# Mutating a nanobody against an ATP-binding cassette protein

The target was an ATP-binding cassette domain-containing protein, shown here as a sequence that may cover only one domain: MTKTLAVSGITRSFRGVKALVGVDLTVTSGAVLGLIGPNGAGKSTLVNIISGYDRPDTGTVTMDGVDVTRTDARTKARNGLARTFQHGHTYHGLSVRENIEVAALGTGRRRAEARRRATELMERLGIADRANQLAAALPHGTERRLGVARALAIEPRYLLLDEPAAGLNEGEIGEFGDVVRSIAAEGTGVLLIDHNIRLIMAVCDTIHVVVQGKSFLEGTPETVQRSEALAEAYLGRSGRAHDAA

The starting binder was a 126-residue nanobody: QVQLQESGGGLVAAGGSLRLSCAASGNISSIGRMGWYRQAPGKERELVASISRDGKTLYADSVKGRFTISRDNAKNTVYLAMASLKPEDTAVYYCAASRRDGYPLLFVYGLSVAYWGQGTQVTVSS

Modelled complex:
């Protein structure tokens, strides 16, 4: 009944270095799941695997009951999994409006529908005043909002937001948090990865914590903020296999 | 307002010991976690140890087994006993405290530190 994007038992090694050693998480339709962890915990590798830019060594990725573990990123996007990127992936020679319209047209919309969608999304993300500017000329914070608008243009069932608040001031972060909550309220399952711990704690329904490539803790923002074990893990730098506990 | 006053810093030979003290005054009923940060030249300030009102301690890996944090709630004072000191421990040490509702994770990030001391220099010679 409830629609989910889930990973189970995900592992991944690179030349003997174990980046992921067992991750289980579930993004539920209509909810915001935060993904946090110390630097080097495996968050980027996990997002690449979920989105189809990398394959796991073992484990599965399931989208609404369908095994999509080996499905590439393009096919996942057509099937409703959209992702933003920390850098790039906008058409620099196109305007803000044109970037969003192209994404909307890619879903099979007619030109008039794509234009209306682009207008709606530019207003929603607070970038309408820059509609005719080239993407190449945008400040980094505005370029990130354009990336979110492009991802939303395909009307995704699941949205992966990879550090979307980087470069935003406190007021902009608050406004962006409201946008994220509104996206989830419309039924989209959201995975939010960001270094801004206050944004994570304010916006997410549930937070999943990865430490040293492994699922460490999952809970509400209150539970996570109270965890002495997690606070200690952020202070510690144990890379040895026998330092668990 | 709360004020934090550190004492006990100084110069010590490698392998030696020091004990830092931090006394809190003012609106002390508002204080939650207390702890010690340090900042070495050219480095960012980092949490060394913290202690909750009920005595739960956290230590950075670099000091585990060598440093002990303790707290005397009657005197509103936190202590850092430092043993087996290394030249790498050379830094300005800052007392820090959160409000009562401060969270351990946010304290590690420095986000729930409401009060800072002025700092005390610890220098460990080779």
């Amino acid at each position: 009944m409830t629609k989910t994007l889930a990973v189970s038992g995900i592992t991944r090694s690179f030349r003997g270095v174990k980046a992921l050693v067992g991750v289980d998480l579930t993004v539920t339709s209509g909810a915001v799941l935060g993904l946090i962890g110390p630097n080097g915990a495996g968050k980027s590798t996990l997002v690449n695997i979920i989105s189809g830019y990398d394959r796991p060594d073992t484990g599965t990725v399931t989208m609404d009951g369908v095994d999509v573990t080996r499905t590439d990123a393009r096919t996942k996007a057509r099937n409703g999994l959209a992702r933003t990127f920390q850098h790039g992936h906008t058409y620099h020679g196109l305007s803000v409006r044109e970037n969003i319209e192209v994404a909307a047209l890619g879903t099979g919309r007619r030109r008039a529908e794509a234009r209306r969608r682009a207008t709606e999304l530019m207003e929603r993300l607070g970038i309408a005043d820059r509609a005719n500017q080239l993407a190449a000329a945008l400040p980094h914070g505005t370029e990130r909002r354009l990336g979110v608008a492009r991802a939303l243009a395909i009307e995704p069932r699941y949205l992966l937001l990879d550090e979307p608040a980087a470069g935003l001031n406190e007021g902009e972060i608050g406004e962006f948090g409201d946008v994220v909550r509104s996206i989830a309220a419309e039924g989209t399952g959201v995975l939010l990865i960001d270094h801004n711990i206050r944004l994570i704690m304010a916006v997410c329904d549930t937070i999943h914590v990865v430490v040293q490539g492994k699922s460490f803790l999952e809970g509400t923002p209150e539970t996570v903020q109270r965890s002495e074990a997690l606070a200690e893990a952020y202070l510690g730098r144990s890379g040895r296999a026998h330092d668990a506990a | 307002q709360v004020q934090l006053q550190e004492s006990g810093g100084g110069l010590v030979a490698a392998g030696g010991s020091l004990r830092l003290s931090c006394a809190a005054s003012g609106n002390i009923s508002s204080i939650g976690r207390m702890g010690w940060y340090r900042q070495a030249p050219g480095k960012e300030r980092e949490l060394v140890a913290s202690i909750s009102r009920d005595g739960k301690t956290l230590y950075a890996d670099s000091v585990k087994g060598r440093f002990t944090i303790s707290r005397d709630n009657a005197k509103n004072t936190v202590y850092l006993a430092m043993a087996s000191l290394k030249p790498e421990d050379t830094a300005v040490y800052y007392c820090a405290a959160s409000r009562r509702d401060g969270y351990p994770l946010l304290f590690v990030y420095g986000l729930s530190v409401a009060y800072w001391g002025q700092g005390t220099q610890v220098t460990v010679s080779s």

The site was largely helical, with hydrophobic target residues (I197, A231, Y234, L235) alongside polar and charged ones (R198, E222, Q225, R226, E228, E232). The binder's CDR3 loop supplied most of the contacts, helped by CDR1, CDR2 and the framework. Numbering is sequential along each chain, not by an antibody scheme.

All structures and binding outcomes here were computed, not measured. Each variant was built on the best design so far, called the reference, and replaced it only if predicted to bind better. Mutations always refer to binder residues.

## Y103->G + P104->L

Predicted affinity following Y103->G + P104->L turned out much lower. In the starting CDR3, Y103 hydrogen-bonded to target E222 and lay against Q225 and R226, while P104 rested on target R226 and E228. Proline restricts the backbone and glycine frees it, so the pair may have loosened the loop. The variant could not be placed reliably, leaving its contacts unknown.

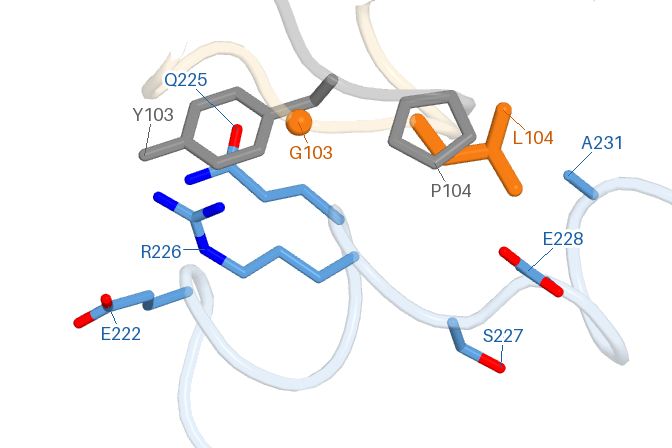
Y103->G + P104->L near target E222, Q225, R226 and E228, with old side chains gray, new ones orange and target residues blue. Only one of the repeated predictions is pictured each time, with dashes for its possible hydrogen bonds; the text counts only contacts that most of the models share.

## L105->Y + Y109->A

Relative to the reference, L105->Y + Y109->A was predicted to bind worse. Binder L105 had touched target Q225 and Y234, and binder Y109 had covered target I197 and Y234. No dependable pose emerged, but alanine may have left that hydrophobic surface bare, or the new tyrosine's hydroxyl may have been awkward to bury.

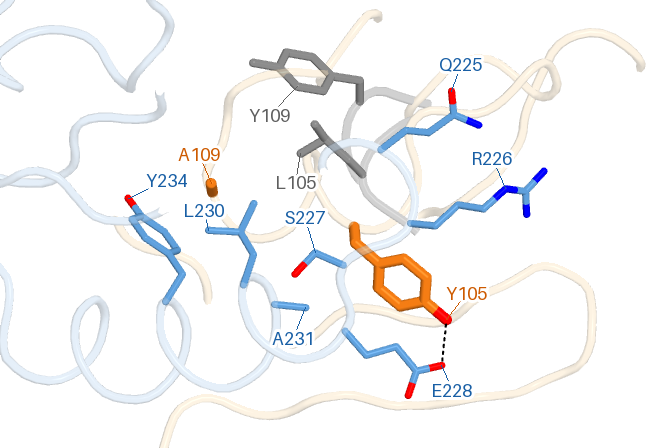
L105->Y + Y109->A near target Q225, L230, A231 and Y234.

## R33->Y + K56->G + P104->Y + L105->I

Carrying R33->Y + K56->G + P104->Y + L105->I, the binder was greatly impaired in predicted binding. Its R33 in CDR1 had formed a salt bridge with target E228, which its K56 in CDR2 also touched. Both positive charges disappeared while CDR3 was altered, and without a trustworthy pose the effects could not be separated.

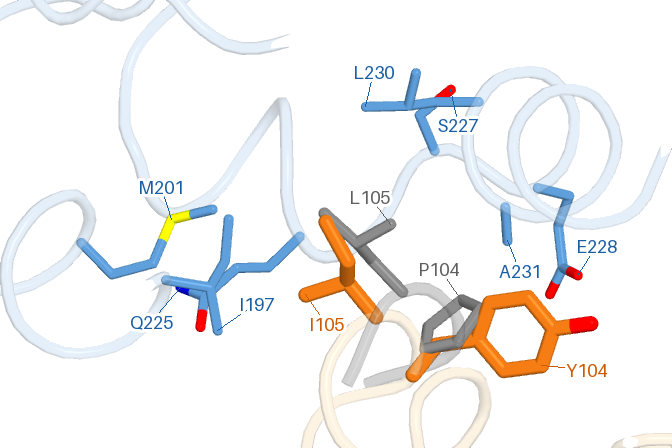
P104->Y and L105->I laid onto the reference pose, near target I197, M201, Q225 and E228.

## R33->S + L111->P

R33->S + L111->P was predicted to weaken binding sharply. Serine could not reproduce the salt bridge to target E228. In CDR3, L111 had leaned on target R198, and proline may have bent the backbone there. The binder's position was too uncertain to check.

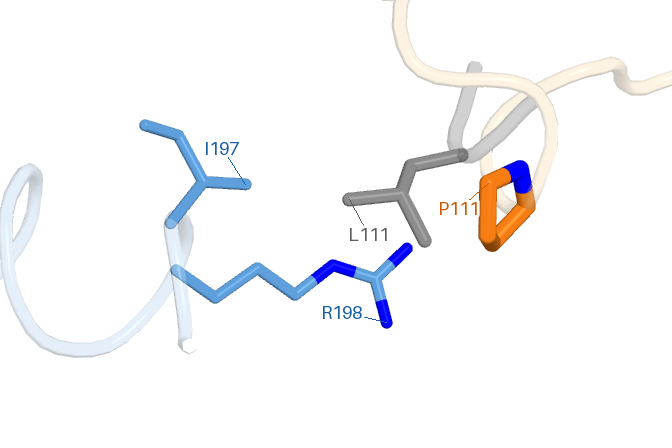
L111->P laid onto the reference pose, beside target I197 and R198.

## Y59->H + P104->Y

In this model, Y59->H + P104->Y appeared to leave the binder much worse at binding. Its Y59 in CDR2 had only grazed target L235, so losing the better-engaged P104 seemed the likelier cause. No reliable complex was available to support that inference.

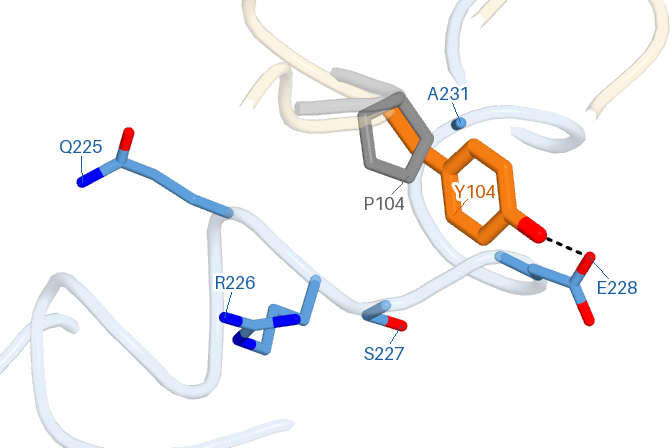
P104->Y near target Q225, R226, E228 and A231.

## Y103->H + L106->S

Computed affinity after Y103->H + L106->S was far lower, and the pose was unresolved. Histidine has a shorter reach than the tyrosine that had bonded to target E222. Binder L106 had only brushed target I197 and Q225, but a polar serine may have suited that partly hydrophobic spot poorly.

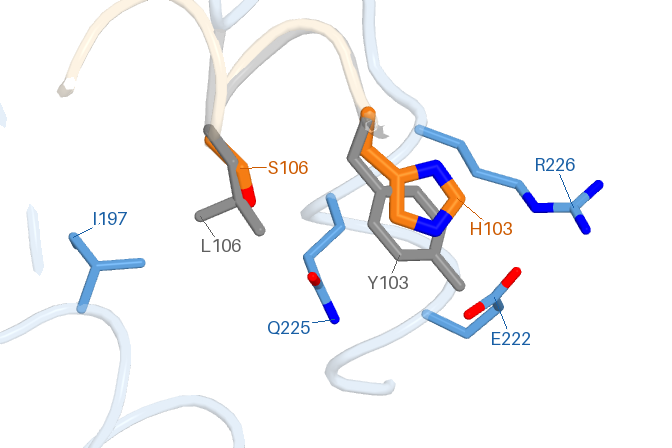
Y103->H + L106->S near target I197, E222, Q225 and R226.

## L58->N + P104->W

Compared with the reference, L58->N + P104->W was expected to bind far worse. In CDR2, L58 had lain against target E228 and E232, whose side chains offer carbon stems as well as charges. Asparagine made that spot polar, and tryptophan put a bulky ring in place of a compact proline. Neither could be examined in a credible pose.

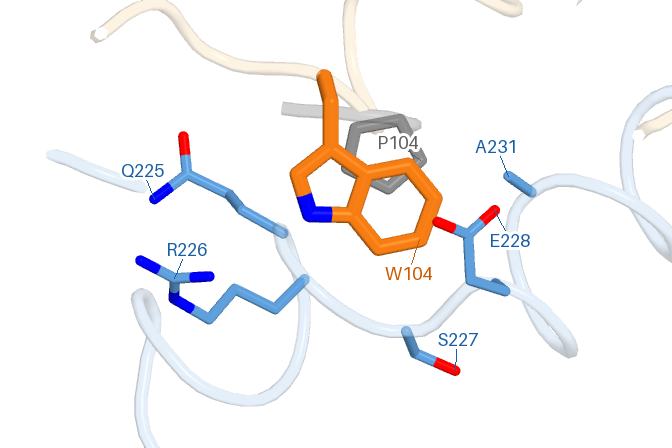
P104->W laid onto the reference pose, near target Q225, R226, E228 and A231.

## M34->L + Y103->G + P104->L + L106->G

With M34->L + Y103->G + P104->L + L106->G, predicted binding was severely impaired. Binder M34 in CDR1 had made no steady target contact. Changing it and removing the L106 side chain did not rescue the pair tried first, and the binder again found no convincing placement.

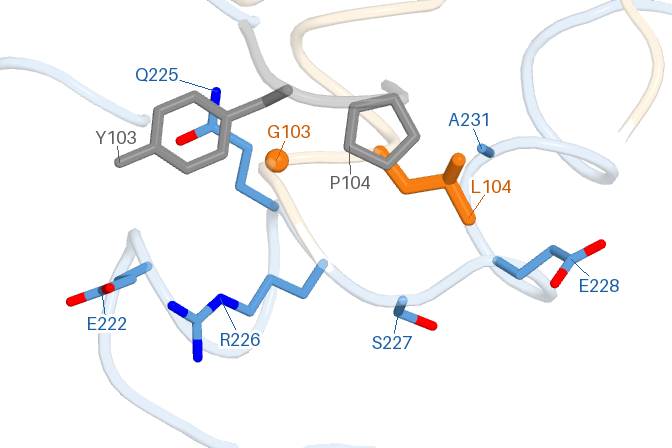
Y103->G and P104->L near target E222, Q225, R226 and E228.

## Y103->G + L106->A

Y103->G + L106->A greatly weakened modelled binding. The binder kept P104, so proline alone did not suffice. Trimming both side chains may have taken too much surface away from target I197 and Q225, though the pose was too doubtful to tell.

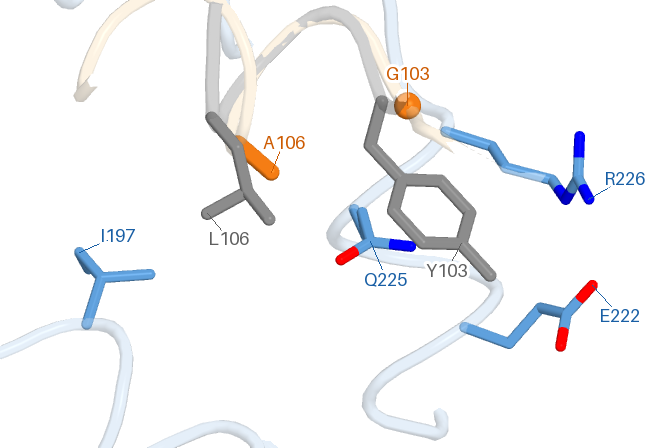
Y103->G + L106->A near target I197, E222, Q225 and R226.

## L58->Y + P104->W

L58->Y + P104->W appeared in the model to make a much poorer binder, with no settled pose. Tyrosine facing target E228 and E232 fared like asparagine before it. Both variants shared P104->W, so they said little about position 58 itself.

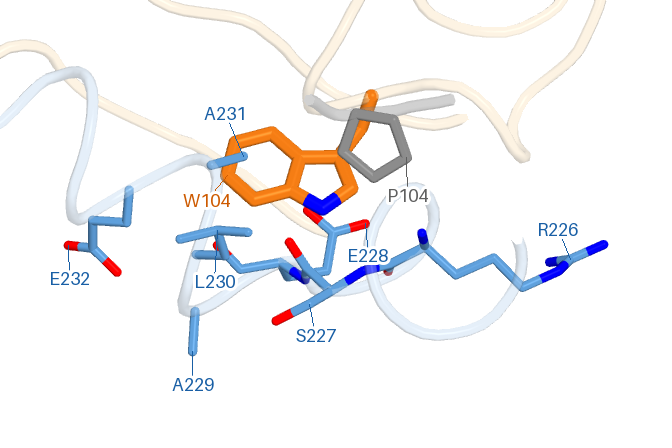
P104->W laid onto the reference pose, near target R226, E228, A231 and E232.

## R33->S + L58->F

Predicted affinity following R33->S + L58->F fell steeply, although CDR3 was untouched. Both original residues had met target E228, and the variant gave up a charge while adding a rigid ring beside that helix. With no reliable pose, either could have been responsible.

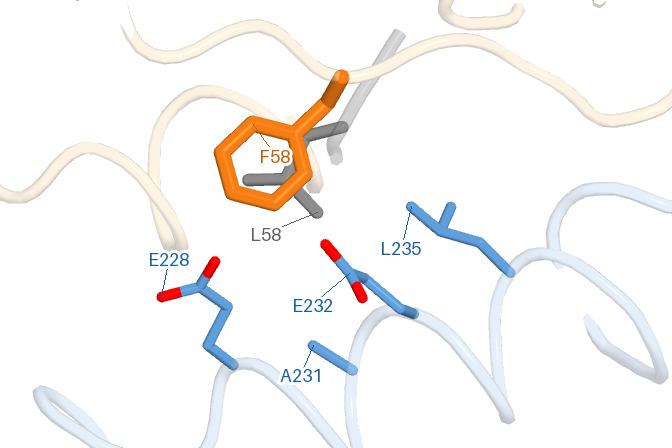
L58->F beside target E228, A231, E232 and L235.

## P104->L + L105->I

Against the reference, P104->L + L105->I was predicted to bind much worse, and its placement was uncertain. The backbone of binder L105 had hydrogen-bonded to that of target Q225. Losing the proline and adding isoleucine, which branches close to the backbone, may have disturbed that geometry.

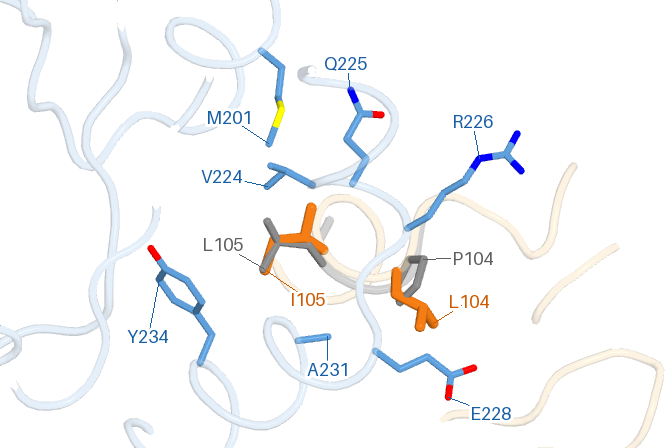
P104->L + L105->I near target V224, Q225, R226, E228 and Y234.

## K56->S + G102->E + Y103->G + Y109->F

Carrying K56->S + G102->E + Y103->G + Y109->F, the binder was greatly improved in predicted binding, and it replaced the starting design as the reference. Its S56 hydrogen-bonded to target E228, which lysine had merely touched. F109 kept the contacts with target I197 and Y234, suggesting that the ring mattered more than the hydroxyl. Binder E102 and G103 only skimmed target Q225 and R226.

Elsewhere, binder D101 gained a backbone hydrogen bond to target R226, while binder L58 and L105 reached target L235 and V224, respectively. No mutation could be credited alone. Still, both the Y103 bond to target E222 and the R33 salt bridge to target E228 were gone, so neither was essential in this setting.

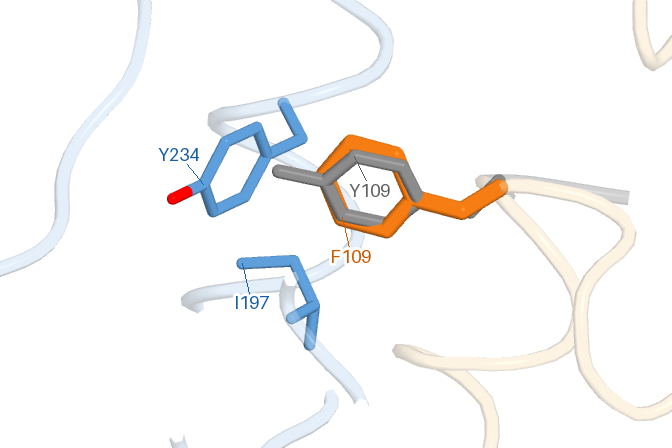
Y109->F beside target I197 and Y234.

## S56->G + D101->E + V108->P + S112->A

S56->G + D101->E + V108->P + S112->A was predicted to weaken binding greatly, and it gave no dependable pose. Glycine removed the hydroxyl that had bonded to target E228, and proline may have distorted CDR3 where V108 had met target A231 and L235. The other mutations looked milder, since D101->E kept its charge and binder S112 had scarcely reached target R198.

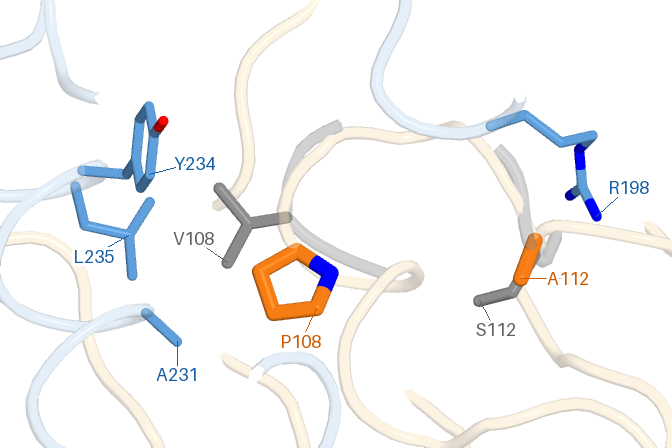
V108->P and S112->A laid onto the reference pose, near target R198, A231, Y234 and L235.

## D101->G + L105->F

In this model, D101->G + L105->F appeared to leave the binder better at binding, and both mutations were carried forward. F105 retained leucine's contacts with target V224, Q225, L230 and Y234, including the backbone bond to Q225, and also reached I36 and I197. The larger ring plausibly filled this hydrophobic pocket more completely, although it was not tested alone.

Binder G101 kept the backbone bond to target R226, which needed no aspartate side chain. Binder L106 and L111 settled against target M201 and I197, respectively, while binder L58 eased away from target L235.

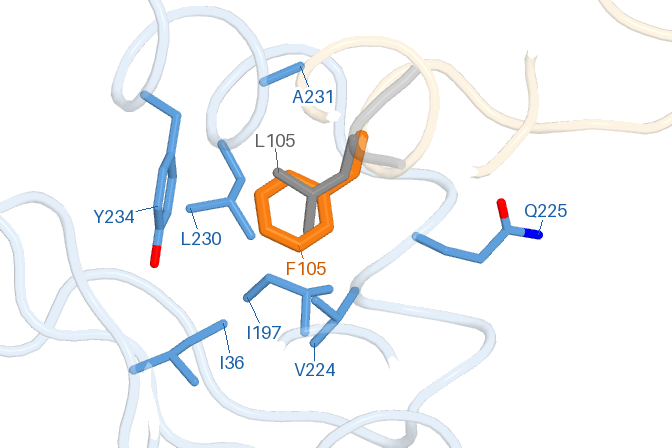
L105->F among target I36, I197, V224, Q225, L230 and Y234.

## L58->H + G103->A

Computed affinity following L58->H + G103->A turned out far lower. The binder adopted a different pose, with H58 against target Y234, whereas L58 had lightly touched target E228, A231, E232 and L235. Binder A103 only brushed target Q225. These contacts did not reveal which mutation drove the shift.

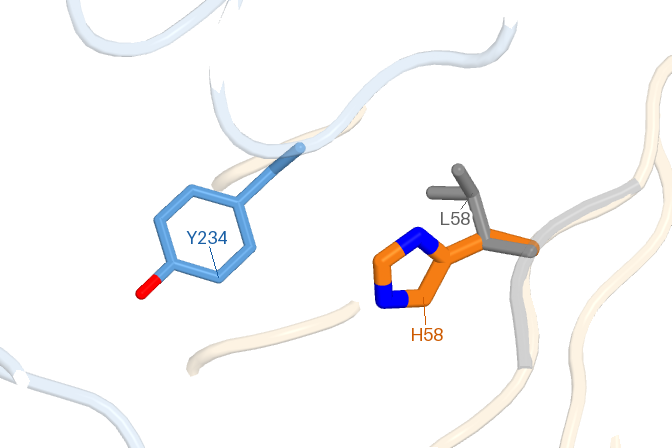
L58->H beside target Y234, with the reference binder laid onto the new pose.

## F105->L + F109->Y

Relative to the reference, F105->L + F109->Y, which restored two starting residues, was predicted to bind far worse. Binder L105 kept its backbone bond but lost target I36, I197 and V224, while binder Y109 met the same partners as phenylalanine had. New contacts from binder A60 to target L235 and from binder L106 to target I197 did not compensate. The S56 bond to target E228 and the L106 contact with target M201 also vanished. A less filled pocket was a reasonable explanation, though the restored hydroxyl could have contributed.

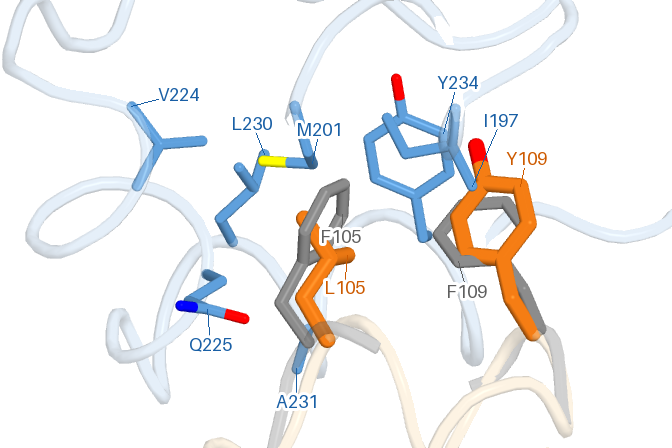
F105->L + F109->Y near target I197, M201, V224, L230 and Y234.

## What the target wants from a binder

The best design carried K56->S + D101->G + G102->E + Y103->G + L105->F + Y109->F. It was predicted to bind far better than the start, with a confidently modelled interface.

Its sequence was: QVQLQESGGGLVAAGGSLRLSCAASGNISSIGRMGWYRQAPGKERELVASISRDGSTLYADSVKGRFTISRDNAKNTVYLAMASLKPEDTAVYYCAASRRGEGPFLFVFGLSVAYWGQGTQVTVSS

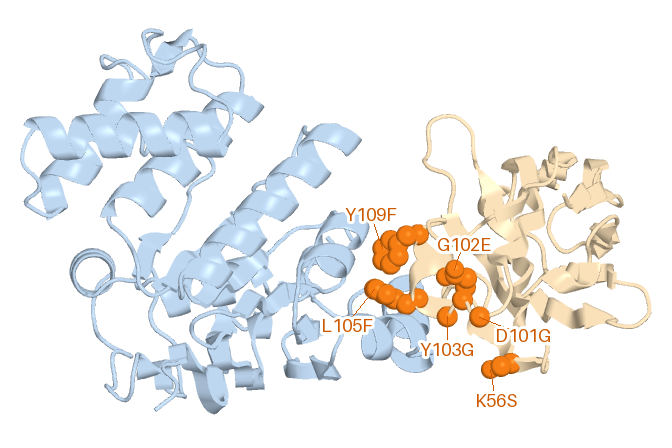
The whole final complex, with the target pale blue, the binder pale orange and side chains that differ from the start as orange spheres.

The predictions favored a hydrophobic CDR3 face centred on F105, in the pocket formed by target I36, I197, V224, L230 and Y234. Beside it, binder F109 covered target I197 and Y234. Aliphatic side chains completed the face, with binder L106 on target M201, V108 on target A231 and L235, and L111 on target I197 and R198.

Around that core, the predictions favored backbone hydrogen bonds from binder positions 101 and 105 to target R226 and Q225, and a small hydroxyl side chain at 56 for target E228. The framework, never mutated, contributed too: binder L47 and D61 met target L235, D61 also engaged G236 and R237, and binder K64 formed a salt bridge with target E232.

The predictions argued against replacing binder P104 or L58, shrinking L106, cutting the ring at 109 down to alanine, or putting proline at 108 or 111. Replacing binder R33 also fared poorly, even though its salt bridge proved dispensable. All these warnings came from combined mutations, and context mattered: Y103->G appeared both in some of the weakest predicted binders and in the best.